Substitutions in a minibinder against MepB

The target is the MepB protein from Lishizhenia.

Target sequence: MISSFKLIFNNLNNYVEETESKEYWSSRFEVNQTHFLGRKSKKTPTKKGEFVTLWKRVQGKTHPFEQKDKLDFVVILNQEESGYFLFSKSVLTEKGIIQSSGTKGKCGFRLYFPHEKELNKQASKTQLWQKDYYHSLP

Starting binder sequence: MRYQHVIYDFKDENGEDYALLLRGLVDKDGKLLRPDGIVFLKNRTKKEVKAYKATKEVKEEIKKLIQ

Backbone model:
Amino acid sequence: MISSFKLIFNNLNNYVEETESKEYWSSRFEVNQTHFLGRKSKKTPTKKGEFVTLWKRVQGKTHPFEQKDKLDFVVILNQEESGYFLFSKSVLTEKGIIQSSGTKGKCGFRLYFPHEKELNKQASKTQLWQKDYYHSLP
Amino acid sequence: MRYQHVIYDFKDENGEDYALLLRGLVDKDGKLLRPDGIVFLKNRTKKEVKAYKATKEVKEEIKKLIQ
Repeated sequence: MISSFKLIFNNLNNYVEETESKEYWSSRFEVNQTHFLGRKSKKTPTKKGEFVTLWKRVQGKTHPFEQKDKLDFVVILNQEESGYFLFSKSVLTEKGIIQSSGTKGKCGFRLYFPHEKELNKQASKTQLWQKDYYHSLP
Repeated sequence: MRYQHVIYDFKDENGEDYALLLRGLVDKDGKLLRPDGIVFLKNRTKKEVKAYKATKEVKEEIKKLIQ
């Protein structure tokens, strides 16, 4: 878990594995004074792309992260660990994943990698905006 | 050496705090040798994040910052 994120970031510190959502590598860490959420997406049986959870627990229930939350970036390794997405809080808010006054937020979402083909129209739109944030691991 | 993300913290002339998040080739001591990919600039004072493509002009400015 932490060793995979250390391949992405130099000088990663204050690493914490969350007690919930362990199958998605739910974790938090810092690089200098910048706060990251770590995740690993999973393939699902009948759909292209991968799925990842991104939620916090509020009063016993799952809740989207919010724009006010102390986080800067979300890094998501793919299941094969051949690459990752690195998203800012602002882009996830703009895309309706992180909750704000103008967006509901989501507790999970799908990732479509640049190499995926024959996506339906909605998935292709998602792939298009996501591709700018994708990086291969060597 | 490997490709990694590295953060450079700095203050501008007005005292505003910034974090520059870069990807590129990094040596064993953590020094970025060649910046590459998308650049994030976080203004910690205003709590704003902007993203830039690494154009020739942006890369030249980055090189001045990370010497």

All structures here are predicted, and the binding outcomes are computed from them rather than measured.

The first round makes R44N in the starting binder, which serves as the template, the best design so far. Its loop residue Arg44 lies against the target's Gln33 and hydrogen-bonds to that residue's backbone and to Thr34. The variant's engagement with the target likely remains steady. The shorter Asn44 makes no lasting contact, so the arginine's bonds appear dispensable. The template is unchanged.

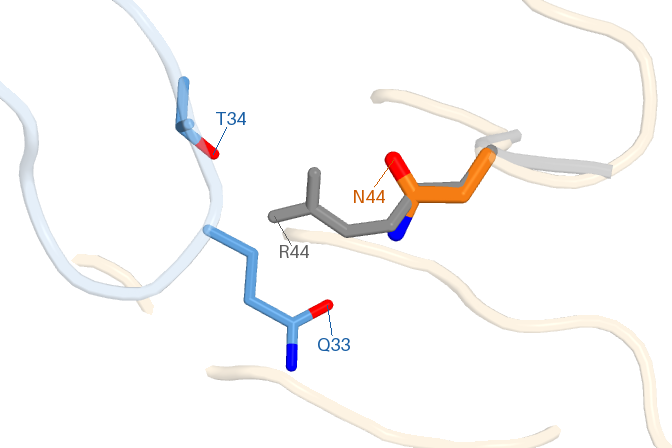
R44N beside the target's Gln33 and Thr34, with the old side chain gray, the new one orange and target residues blue. Each close-up shows one of several predicted models, with close polar atoms joined by dashes; only those that persist from model to model count as bonds in the text.

Next comes Q4E, in the binder's first strand. Gln4 hydrogen-bonds to the backbone of the target's Lys6 and rests against Ile8 and Asn10. The variant is predicted to bind far more loosely than the template and is dropped. It cannot be placed reliably on the target. Glutamate has glutamine's shape but cannot donate a hydrogen bond, and its charge may sit poorly beside a backbone carbonyl.

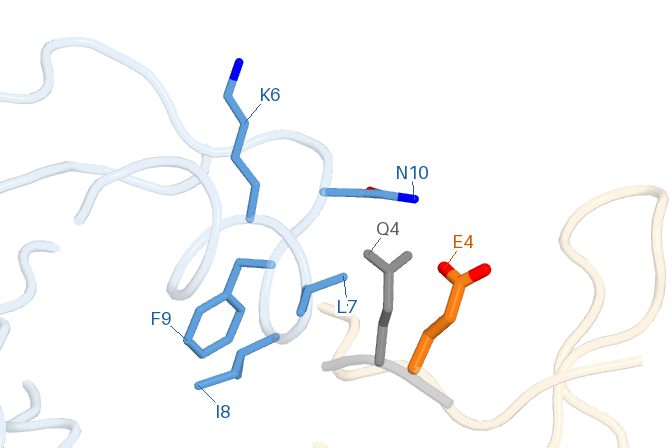
Q4E with target residues Lys6 through Asn10.

The third round pairs R2K/K42D. The binder's Arg2 grazes the target's Leu7, while Lys42 lies against Asp72 and forms a salt bridge with it. These substitutions bring a predicted decline in binding, so neither is kept. The modelled position is uncertain. Repulsion between Asp42 and the target's Asp72 is a plausible cause, though R2K may contribute.

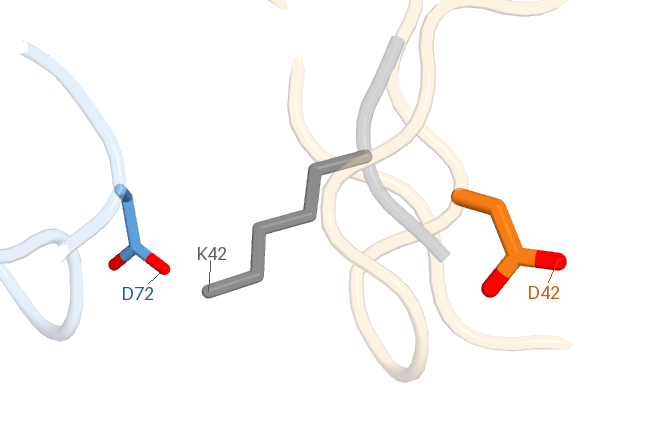
K42D near the target's Asp72.

K42L changes the same lysine, the salt-bridge partner of the target's Asp72, on its own. With it in place, the binder is predicted to outperform the template by a wide margin and becomes the new template. Leu42 still touches Asp72, and the binder's Arg23 gains a hydrogen bond to the target's Tyr84. An exposed salt bridge often earns little because both charges give up water, so a compact, uncharged side chain may fit here at lower cost.

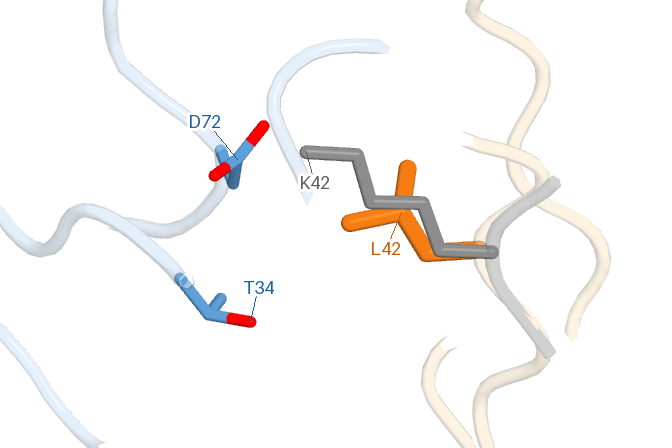
K42L with the target's Thr34 and Asp72.

F40I replaces a binder ring in the fourth strand that contacts the target's Phe73, Leu86, Ser88 and Tyr133. Predicted affinity weakens, and Phe40 stays. Ile40 reaches only Phe73, while the binder's Arg23 loses its bond to Tyr84 and Ile38 parts from Tyr133. A smaller, branched side chain probably cannot span this broad, largely hydrophobic patch.

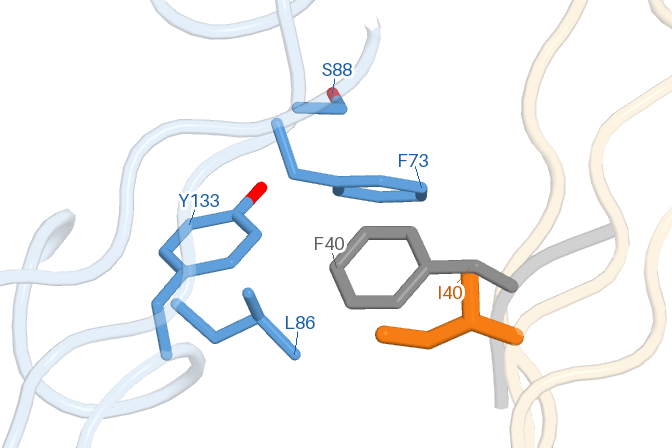
F40I facing the target's Phe73, Leu86, Ser88 and Tyr133.

Round six combines L21A/F40L/R44M. The binder's Leu21 meets the target's Phe73, Phe40 covers the patch just described, and Arg44 bonds to Gln33 and Thr34. Engagement with the target likely fades sharply, and the template stands. No dependable binding arrangement emerges. Since Arg44 was replaceable earlier, the loss of hydrophobic bulk at positions 21 and 40 is the likelier cause, although the round does not separate them.

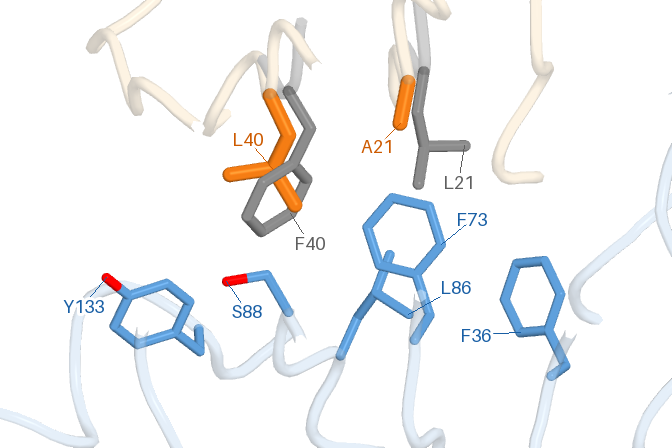
F40L and L21A with the target's Phe36, Phe73, Leu86, Ser88 and Tyr133.

R2I/V49T alters two lightly engaged binder residues: Arg2 brushes the target's Lys6 and Leu7, and Val49 brushes Ser88 and Ser90. The result is likely a looser binder than the template, and it is set aside. Ile2 makes no stable contact, while Thr49 settles against Phe73 and Ser88. The binder's Ile38 shifts from Tyr133 to Asp132, and His5 loses its backbone bond to Asn10. Weaker pairing along the first strand may outweigh the new contacts.

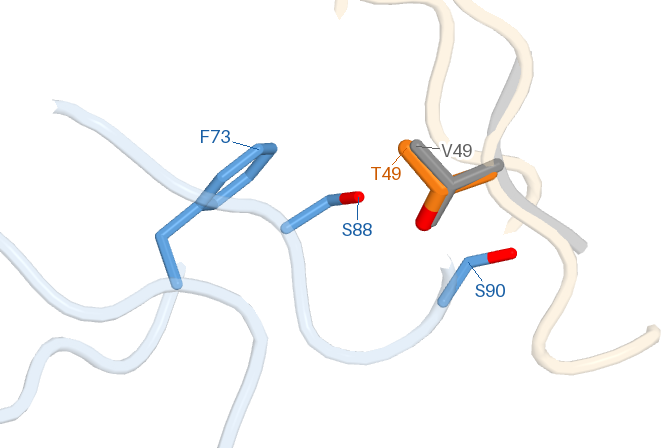
V49T beside the target's Phe73, Ser88 and Ser90.

Q4N/H5L/R23G changes three well-connected binder residues. Gln4 bonds to the target's Lys6 backbone and lies along Ile8, Phe9 and Asn10. His5 pairs backbone to backbone with Ile8 and Asn10, touches Phe9, Leu86 and His135, and hydrogen-bonds to Tyr84. Arg23 rests on His135 and bonds to Tyr84 and the Ser136 backbone. Introducing the trio gives a steep predicted decline in binding, so it is discarded. The model finds no trustworthy placement, probably because much of a polar network disappears at once, and no single substitution can be blamed.

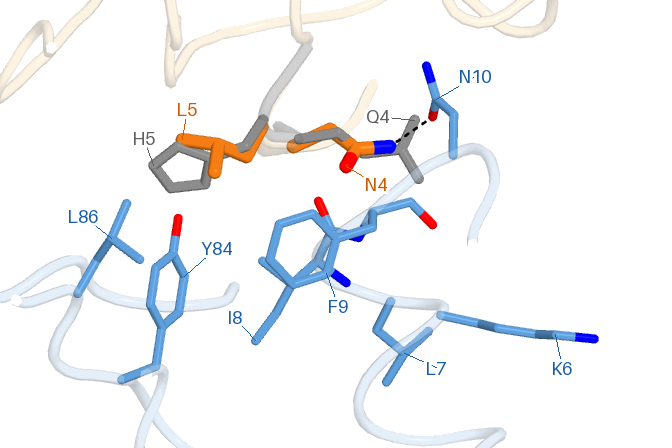
H5L and Q4N with the target's Lys6 through Asn10, Tyr84 and Leu86.

In L21A/I38T/F40N, the binder's Leu21 starts out against the target's Phe73, Ile38 against Tyr133, and Phe40 against both, plus Leu86 and Ser88. With these substitutions, the binder is expected to fall far short of the template, which is retained. Ala21 and Asn40 touch only Phe73, and Thr38 hydrogen-bonds to the Asp132 backbone. Binder contacts from His5 to Asn10 and from Ile7 to Thr34 also vanish. The new polar bond seems poor compensation for so much hydrophobic surface.

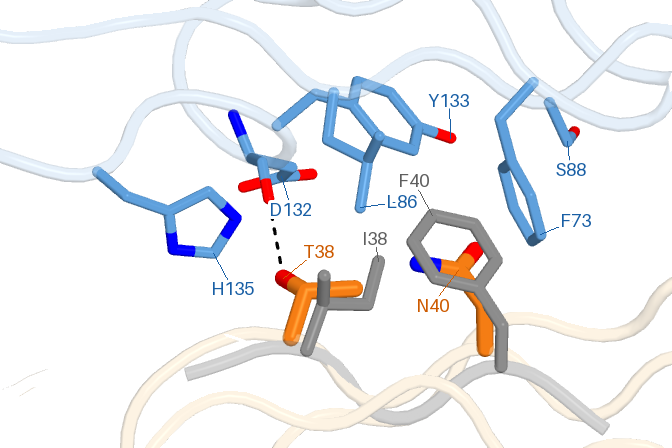
F40N and I38T with the target's Phe73, Leu86, Ser88, Asp132, Tyr133 and His135.

N14K changes a binder loop residue that has no regular contact with the target. Predicted affinity stays about where it was, and the template keeps Asn14. Lys14 is equally out of reach, so its charge presumably has nothing to act on.

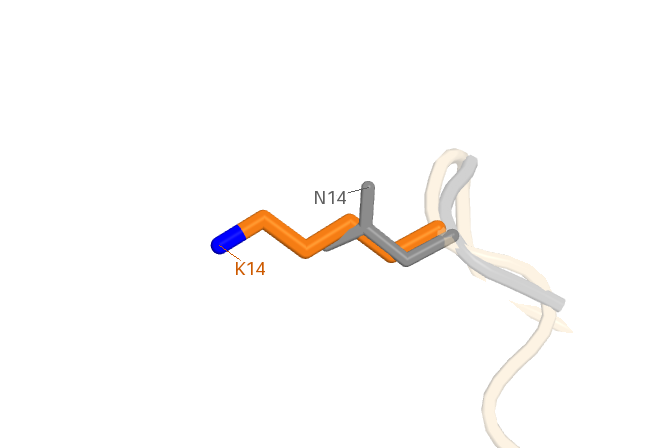
N14K, with no target residue close enough to be drawn.

Round eleven makes D9N/A51K/K53R. The binder's Asp9 hydrogen-bonds to the target's Asn32. In its fifth strand, Ala51 has no steady partner and Lys53 only skims Asp132. Engagement likely intensifies, and this variant becomes the template. Asn9 bonds to both the side chain and backbone of Asn32, which binder Ile7 now also rests against. Lys51 forms a salt bridge with Asp132 and lies along Tyr133, hydrogen-bonding to it, while Arg53 makes no firm contact. Binder Ile38 lets go of Tyr133, and Phe40 of Leu86. The amide's ability to donate a bond and the lysine's reach could both help, but neither is tested alone.

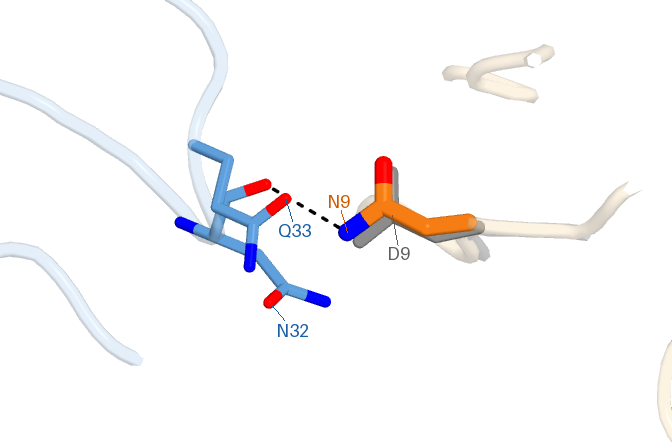
D9N beside the target's Asn32 and Gln33.

N9E/E48R/K51A revisits the binder's Asn9, bonded to the target's Asn32, and Lys51, bonded to Asp132 and Tyr133, and also changes the unengaged Glu48. The variant is likely much looser than the template and is not kept. Glu9 merely grazes Asn32 and Gln33, and neither Arg48 nor Ala51 holds the target. Binder Phe40 regains Leu86, but His5 and Ile7 lose backbone bonds and Gln4 leaves Phe9. This supports a role for Asn9, Lys51 or both.

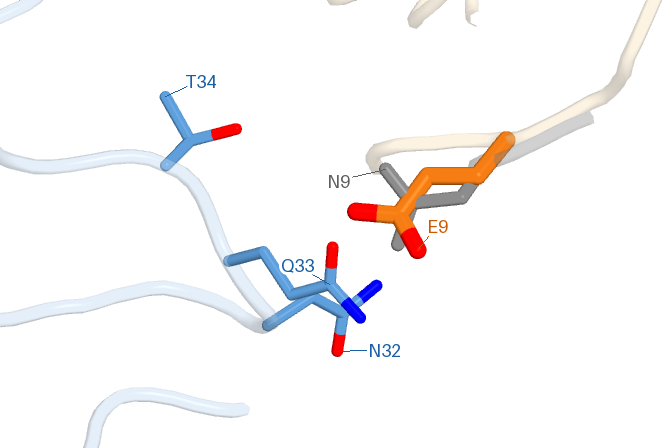
N9E with the target's Asn32, Gln33 and Thr34.

D17E/R34E changes residues in the binder's second and third strands, neither in steady contact with the target. The pair brings a predicted improvement in binding and joins the template. Both glutamates also stay clear of the target, so the contacts do not explain the gain. An effect on the binder's fold or overall charge is possible.

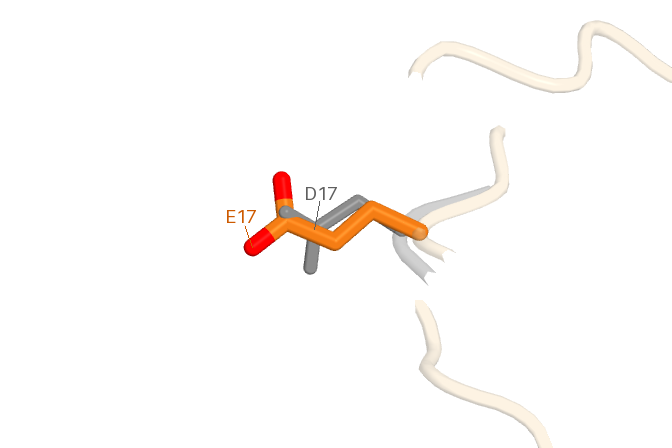
D17E, with no target residue near enough to be shown.

F40W enlarges the binder ring that now sits against the target's Phe73 and Tyr133. With tryptophan in place, the binder is predicted to roughly match the template, so Phe40 remains. Trp40 keeps both partners and adds Ser88, while binder Leu42 picks up Phe73. Taken with F40I, this suggests that the site prefers an aromatic ring but gains little from a larger one.

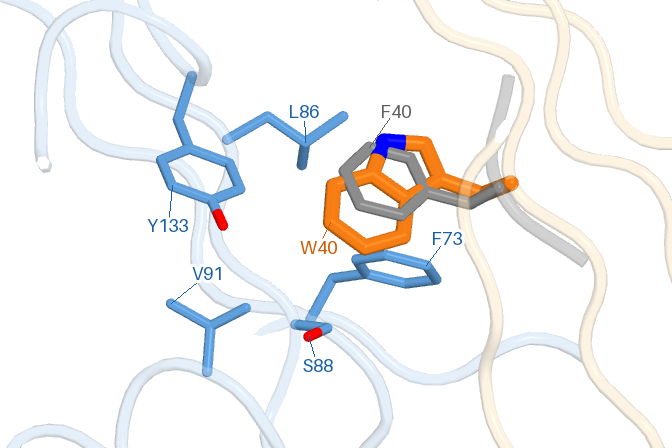
F40W among the target's Phe73, Leu86, Ser88, Val91 and Tyr133.

L21F follows, at a binder leucine now nestled among the target's Phe36, Phe73 and Leu86. Predicted affinity weakens greatly, and the leucine is retained. Phe21 keeps those neighbors and reaches Phe9, but the binder's Gln4 loses Phe9 and Arg2 loses Leu7. The rigid ring may overfill the space and displace the first strand.

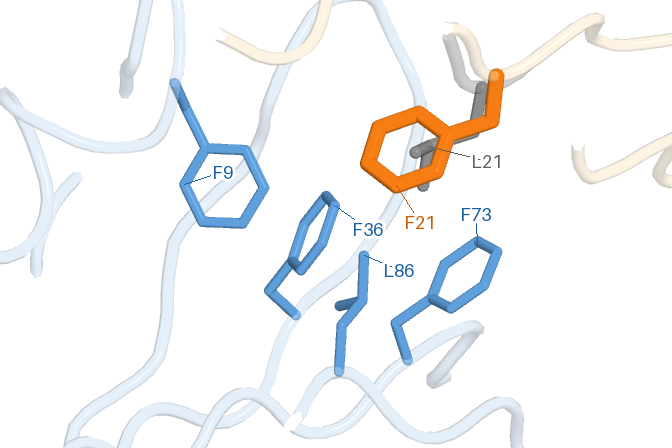
L21F among the target's Phe9, Phe36, Phe73 and Leu86.

Q4V/V6Y returns to that strand, where the binder's Gln4 bonds to the target's Lys6 backbone and lines Ile8, Phe9 and Asn10, and Val6 lightly touches Asn10. Engagement likely fades markedly, so the template holds. Val4 preserves the packing but not the hydrogen bond, and Tyr6 finds no steady partner. Binder Arg2 trades packing against Leu7 for a bond to its backbone, and His5 loses its backbone bond to Asn10. As with Q4E, a missing donor at position 4 could be responsible, though Tyr6 may share the blame.

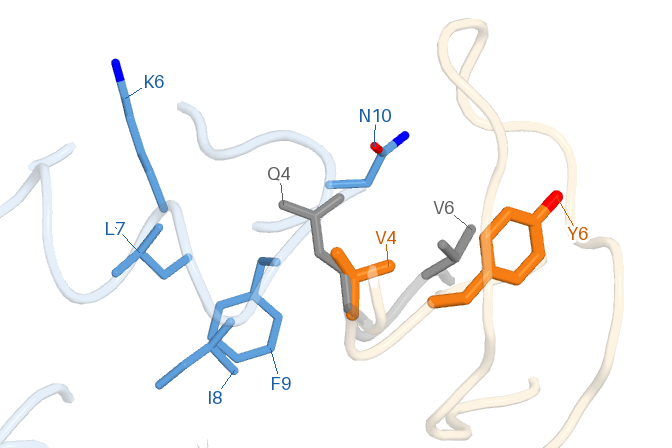
Q4V and V6Y alongside target residues Lys6 through Asn10.

Round seventeen makes I7S/G30A. The binder's Ile7 contacts the target's Val31, Asn32, Thr34 and Phe36, with a backbone hydrogen bond to Asn32, while Gly30 just brushes Asn10. The variant is likely on par with the template and is not adopted. Ser7 keeps Val31 and the backbone bond and adds a hydrogen bond to Thr34, which may offset the lost packing. Ala30 still only brushes Asn10, and binder Leu21 slips off Leu86.

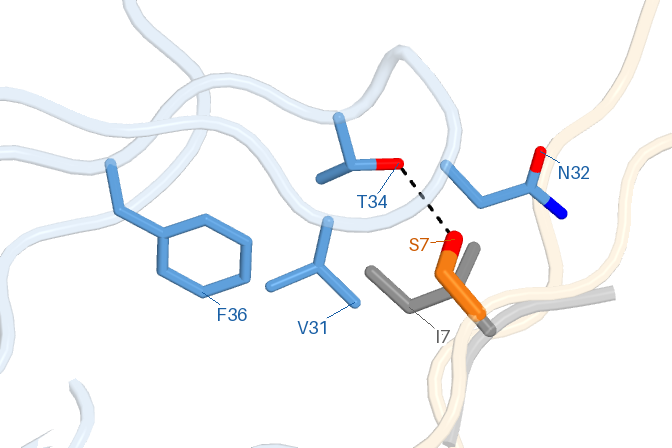
I7S with the target's Val31, Asn32, Thr34 and Phe36.

I7V/L22V shortens the same isoleucine, set against the target's Val31, Asn32, Thr34 and Phe36, along with the binder's Leu22, which has no stable target contact. The pair yields a predicted improvement in binding and becomes the template. Val7 keeps the backbone bond and every neighbor but Phe36, Val22 stays off the target, and binder Arg2 releases Leu7. The contacts offer no clear explanation, though valine's preference for strands may steady the binder's sheet.

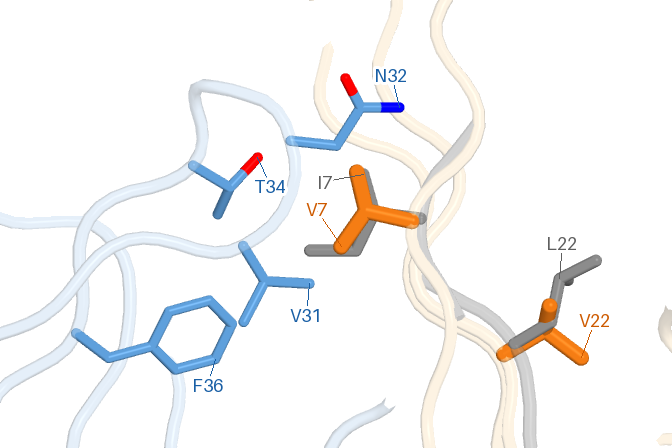
I7V with the target's Val31, Asn32, Thr34 and Phe36.

This is the best design overall, carrying I7V/D9N/D17E/L22V/R34E/K42L/A51K/K53R. It is predicted to bind far better than the starting binder, with a confidently modelled interface.

Final binder sequence: MRYQHVVYNFKDENGEEYALLVRGLVDKDGKLLEPDGIVFLLNRTKKEVKKYRATKEVKEEIKKLIQ

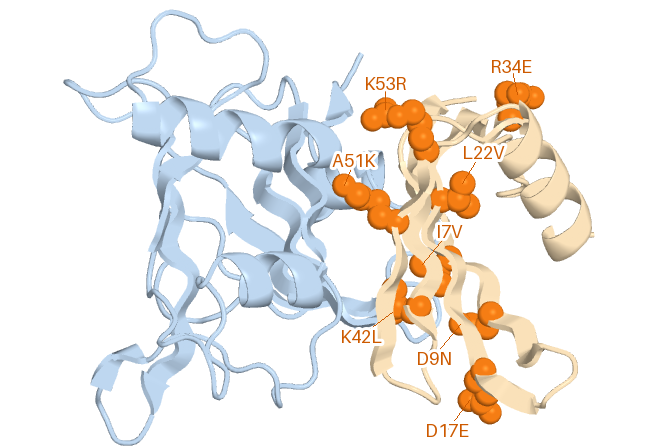
The whole final complex, with the target pale blue, the binder pale orange and side chains that differ from the start as orange spheres.

Against this target, the predictions favor a first strand held by hydrogen bonds. Binder Gln4 bonds to the target's Lys6 backbone, His5 pairs with Ile8 and Asn10 and bonds to Tyr84, and Val7 and Asn9 engage Asn32. Position 4 seems to need glutamine's donor and reach, whereas position 7 accepts smaller side chains. Nearby, binder Arg23 meets His135 and Ser136.

The target's hydrophobic patch of Phe36, Phe73, Leu86 and Tyr133 favors leucine at binder position 21 and an aromatic ring at 40. At the edges, the predictions prefer leucine to lysine at 42, beside the target's Asp72, and support positive side chains near Asp132, which forms salt bridges with binder Lys51 and Arg53 in the final model. Binder positions 14 and 44 appear tolerant.

The substitutions most clearly disfavored are glutamate at 4, phenylalanine at 21 and isoleucine at 40. On evidence from combined substitutions only, the predictions also argue against acidic residues at 9 and 42, alanine at 21 or 51, and removing His5 and Arg23 together.